# Substitutions in a nanobody against a Ruminiclostridium helix-turn-helix protein

The target, a helix-turn-helix domain protein: MKGSDKHLRKTKVDKLNALGRLRENVGLKREDVESKVKALQSAELSCSISYLCKLEKLGTDKKPSLQLALELCKMYGCKLEDIYPDLKEKLREYQAS

The starting nanobody: EVQLVESGGGVVQPGGSLRLSCVASRITDPPRFMAWYRQTPGNQRDWLATITDNGNTNYADSVKGRFTVSRDNAKNTVYLQMNSLRPEDTALYYCRDIERGYWGQGTLVTVSS

The site centers on the target's Val26, Gly27, Leu28 and Lys29, where a helix gives way to a loop. Asp32, Lys36 and the stretch from Lys74 to Gly77 complete most of it.

Residues are numbered sequentially along each chain, not by an antibody scheme. All structures and outcomes are computed, and none has been confirmed by experiment. Each mutant is compared with the parent sequence, the best design up to that point.

## T50F+D53Y+N58D

With T50F+D53Y+N58D, predicted binding weakens sharply, and the model cannot place the nanobody reliably. In the parent's CDR2, Thr50 and Asn58 hydrogen-bond to the backbone of target Val26 and Gly27, while Asp53 forms a salt bridge with target Lys36. Phenylalanine cannot make threonine's bond, and tyrosine lacks aspartate's charge.

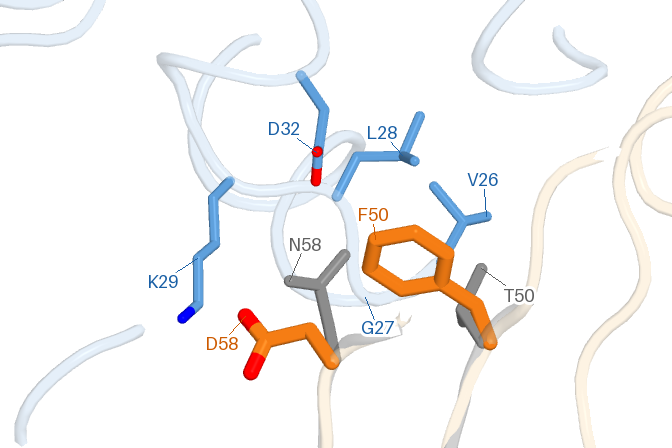
N58D and T50F overlaid on the parent's pose near target Val26, Gly27 and Asp32, with old side chains gray, new ones orange and target residues blue. Dashes in these pictures mark polar contacts in a single prediction; only those that persist from model to model count as bonds in the text.

## F33E+T50S+N58Y

In the F33E+T50S+N58Y mutant, modelled binding is far weaker than in the parent, with no dependable pose. Glutamate replaces a CDR1 ring that lies against target Lys36 and Met75. Serine keeps Thr50's hydroxyl, but tyrosine may be too large for Asn58's place beside the target loop.

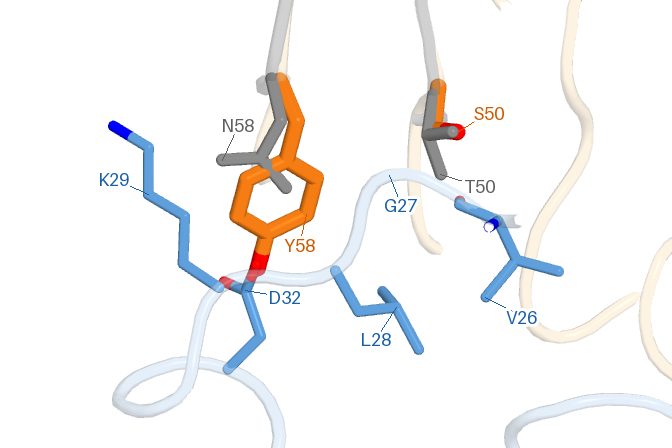
N58Y and T50S overlaid on the parent's pose near target Val26, Gly27 and Lys29.

## R32L+N54M+I98F

If R32L+N54M+I98F is tested, it is expected to fall far behind the parent. Its placement is uncertain. Leucine removes a positive charge near target Lys36, which looks helpful, and binder Asn54 has no steady contact to lose. Phenylalanine may crowd the spot where CDR3's Ile98 meets target Val26 and Tyr76.

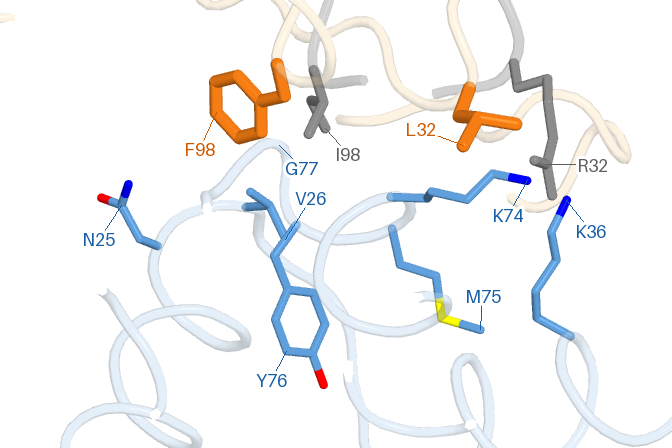
I98F and R32L with target Val26, Lys36 and Tyr76.

## F33Y+D53S

The model's output for F33Y+D53S is impaired binding, without a settled pose. Tyrosine adds a hydroxyl to the ring touching target Lys36 and Met75, and serine cannot keep Asp53's salt bridge. Either could contribute.

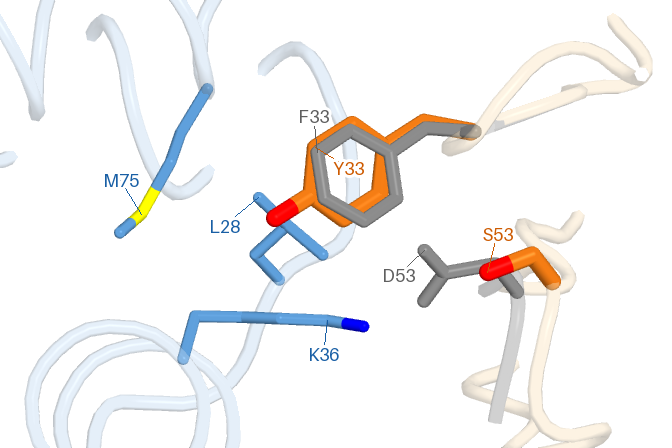
F33Y and D53S overlaid on the parent's pose near target Leu28, Lys36 and Met75.

## T50S+T52W+D53Q

With T50S+T52W+D53Q, computed binding drops steeply and no clear pose emerges. Serine trims Thr50 beside target Gly27, and glutamine removes the charge facing Lys36. Binder Thr52 only grazes target Leu28, but that need not mean there is room for tryptophan.

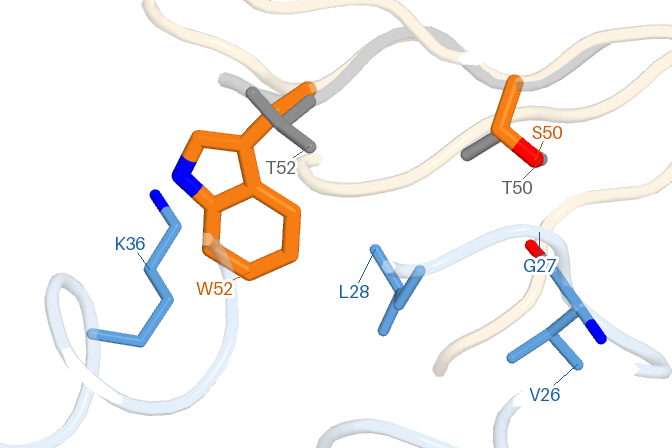
T50S and T52W overlaid on the parent's pose near target Val26, Gly27 and Leu28.

## F33H+N56Y

In the F33H+N56Y mutant, predicted binding is much weaker, and the docking is unresolved. Histidine offers target Met75 a smaller, more polar ring, while tyrosine probably cannot reproduce Asn56's hydrogen bond to target Asp32.

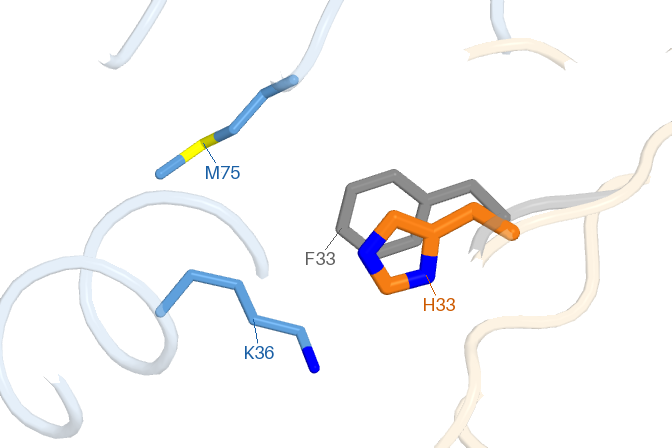
F33H overlaid on the parent's pose near target Lys36 and Met75.

## F33Y+I98V+G101N

If F33Y+I98V+G101N is tested, it is predicted to come out ahead, so it becomes the parent sequence. Tyr33 rests against target Leu28 instead of Lys36 and Met75. The smaller Val98 still reaches Val26 and Tyr76, and Asn101 brushes Gly77, though Asn58 loses its snug fit against Gly27. F33Y also appears in an earlier, weaker mutant, so its partners seem to matter.

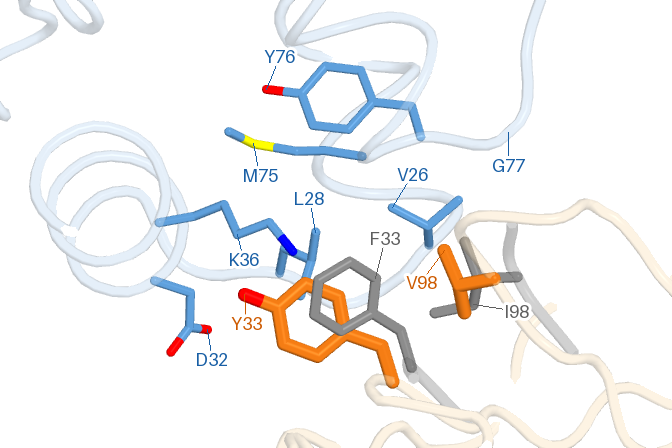
I98V and F33Y with target Val26, Leu28, Met75 and Tyr76.

## R32Y+E99R

The model's output for R32Y+E99R is severely impaired binding, with no trustworthy pose. Tyrosine removes the positive charge near target Lys36. Arginine, however, brings one to position 99, where glutamate touches target Lys74 and Met75, and repulsion from the lysines is plausible.

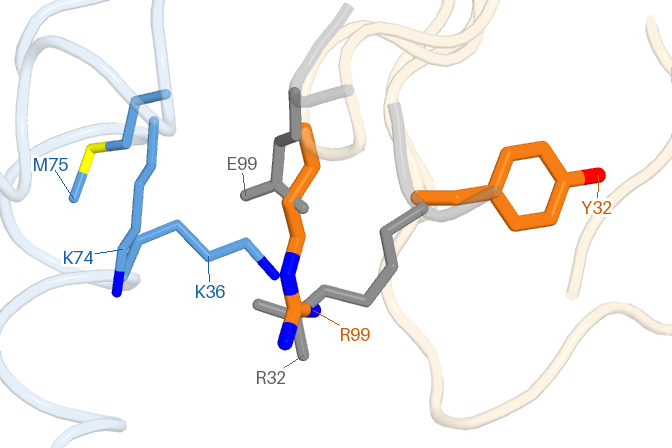
E99R and R32Y with target Lys36, Lys74 and Met75.

## R32Y+M34I+D53S

With R32Y+M34I+D53S, predicted binding improves, and all three substitutions carry forward. Where Arg32 faced a like charge, Tyr32 lies against target Lys36 and Asp32 and hydrogen-bonds to the latter's backbone. Binder Tyr33 gains contact with Val26 and a hydrogen bond to Met75's backbone, and Asn56 regains its bond to target Asp32.

Positions 34 and 53 have no steady contact before or after. Asp53's salt bridge is already absent in the parent, which may explain why serine is tolerated here. The result also suggests that E99R was the liability in the previous mutant.

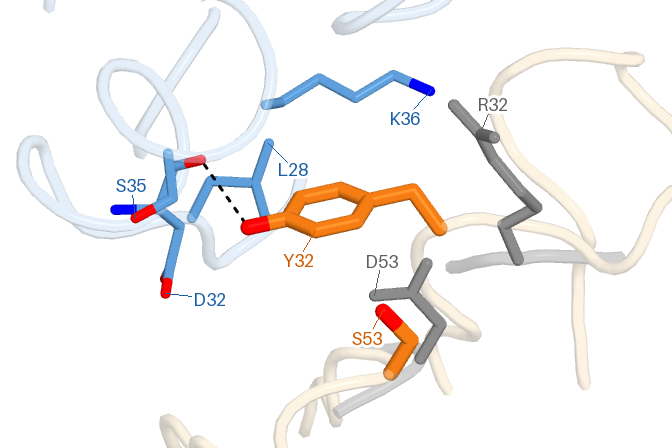
R32Y and D53S with target Asp32, Ser35 and Lys36.

## T28I+D29S+T57K

In the T28I+D29S+T57K mutant, modelled binding is about as strong as in the parent, which stays. Binder positions 28 and 29 remain out of steady contact. Position 57 loses its backbone hydrogen bond to target Lys29 while Asn58 gains a bond to target Asp32, perhaps an even trade.

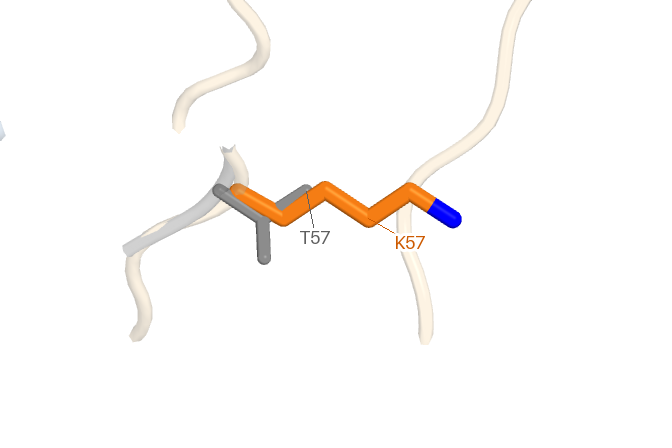
T57K, with no target residue close enough to draw.

## T50S+T57A+N58Y

If T50S+T57A+N58Y is tested, it is expected to trail the parent badly, and its pose is unreliable. Thr57 bonds to target Lys29 through its backbone, which alanine retains. Suspicion falls more on the repeated T50S and N58Y, which reshape both side chains flanking target Gly27.

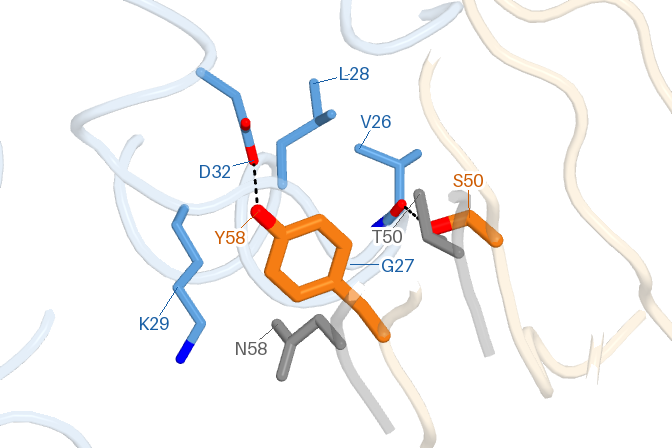
N58Y and T50S with target Val26, Gly27 and Lys29.

## D29S+R100N

The model's output for D29S+R100N is improved binding, making this the new parent sequence. Two charged residues, in CDR1 and CDR3, become neutral. Neither position touches the target steadily before or after, so the contacts do not explain the gain.

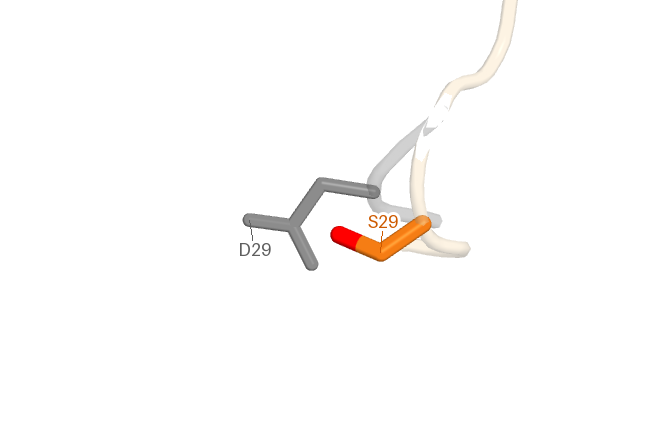
D29S with the old binder overlaid on the new pose, and no target residue close enough to draw.

## Y32V+Y33F+T50V

With Y32V+Y33F+T50V, computed binding falls sharply and the nanobody finds no definite position. Each substitution deletes a hydroxyl from a residue that hydrogen-bonds to target backbone, at Asp32, Met75 and Val26 respectively. Phe33 and Val50 roughly preserve shape, hinting that shape alone is not enough, although losing Tyr32's ring could also account for the drop.

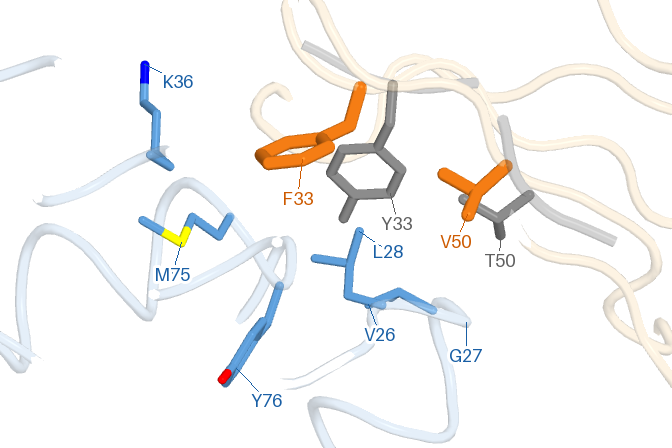
Y33F and T50V with target Val26, Gly27, Leu28 and Met75.

## Y33I+N58D

In the Y33I+N58D mutant, predicted binding is far weaker. Ile33 still touches target Leu28 but loses Val26 and the bond to Met75. Asp58 stays against Lys29 but loses Gly27, probably because aspartate cannot donate asparagine's hydrogen bond. Binder Tyr32, Thr52 and Glu99 also shed contacts, and a new bond from Arg96 to target Gly77's backbone does not compensate.

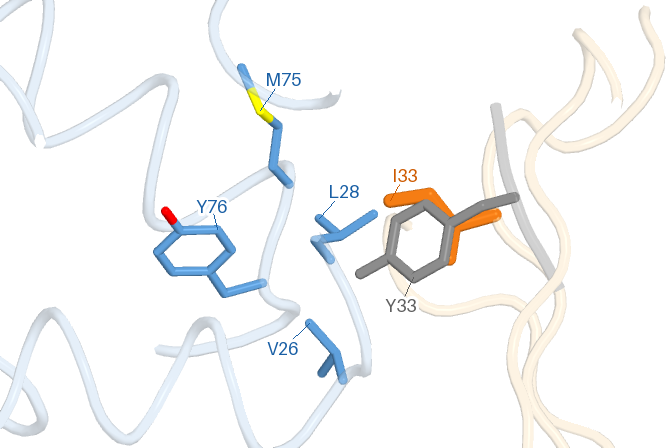
Y33I with target Val26, Leu28, Met75 and Tyr76.

## Y32M+N58E+R96Y

If Y32M+N58E+R96Y is tested, it is predicted to land well behind the parent, and no firm pose is found. Methionine lacks Tyr32's ring and hydroxyl. Glutamate cannot donate a hydrogen bond to target Gly27 and may be repelled by target Asp32. Binder Arg96 only skims Val26 and Gly77, so its part is unclear.

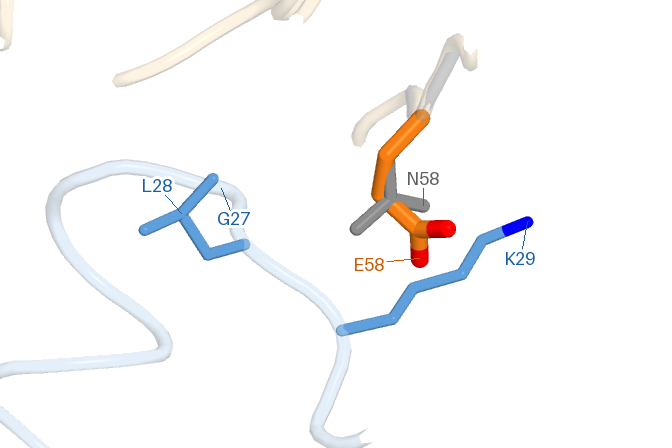
N58E overlaid on the parent's pose near target Gly27, Leu28 and Lys29.

## Y33N+T52D+E99L

The model's output for Y33N+T52D+E99L is greatly impaired binding, in a different pose. Asn33 bonds to the backbone of target Val26 and Gly27, giving up tyrosine's contacts with Leu28 and Met75. Asp52 loses Thr52's contact with target Asp32, possibly through charge repulsion. Leu99 makes a backbone hydrogen bond to Lys36 in place of Glu99's salt bridge, and no longer touches Met75.

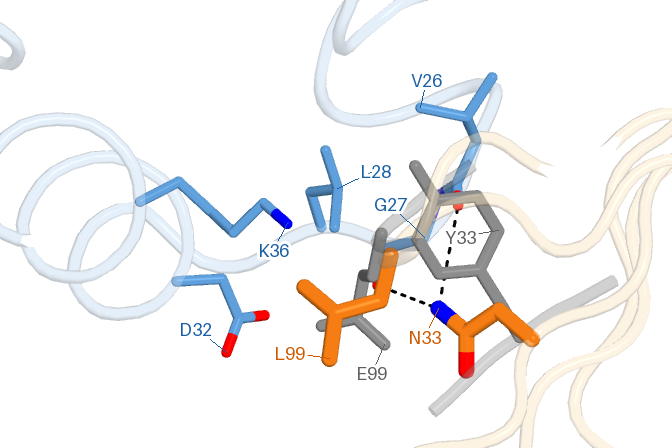
Y33N and E99L with the old binder overlaid on the new pose, near target Val26, Gly27 and Lys36.

## What the predictions favor

The best design carries D29S+R32Y+F33Y+M34I+D53S+I98V+R100N+G101N. It has a confidently modelled interface and is predicted to bind far better than the starting nanobody.

Its sequence: EVQLVESGGGVVQPGGSLRLSCVASRITSPPYYIAWYRQTPGNQRDWLATITSNGNTNYADSVKGRFTVSRDNAKNTVYLQMNSLRPEDTALYYCRDVENNYWGQGTLVTVSS

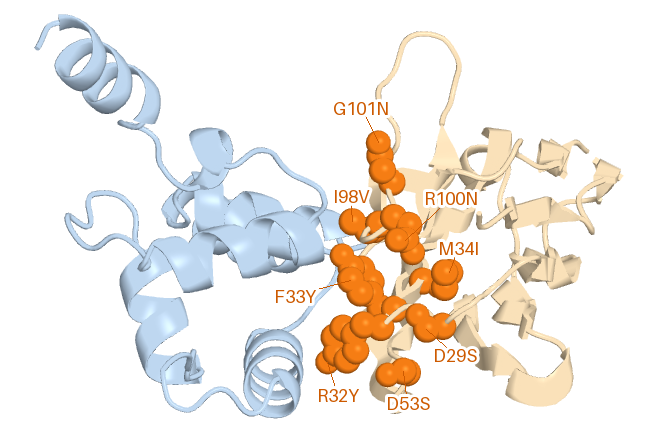
The whole final complex, with the target pale blue, the binder pale orange and side chains that differ from the start as orange spheres.

The predictions favor side chains that fit closely and also hydrogen-bond to the target's exposed backbone. Tyrosines at binder positions 32 and 33 do this at target Asp32 and Met75, while the compact, neutral Thr50 and Asn58 do it at Val26 and Gly27. Thr52 and Asn56 meet target Asp32, and Thr57's backbone bonds to Lys29.

In CDR3, the model favors a modest aliphatic residue at 98 against target Val26 and Tyr76, and glutamate at 99 beside Lys36. The framework contributes too, with Tyr37 bonding to target Asn25's backbone, Trp47 covering Val26 and Gly27, and Asp61 pairing with Arg9.

The changes to avoid appear to be positive charge near target Lys36 and Lys74, bulky or acidic residues beside the Gly27 loop, and loss of either CDR1 tyrosine. Every mutant altering Thr50 or Asn58 has much weaker predicted binding, but because substitutions always come in groups, these single-position preferences remain inferences.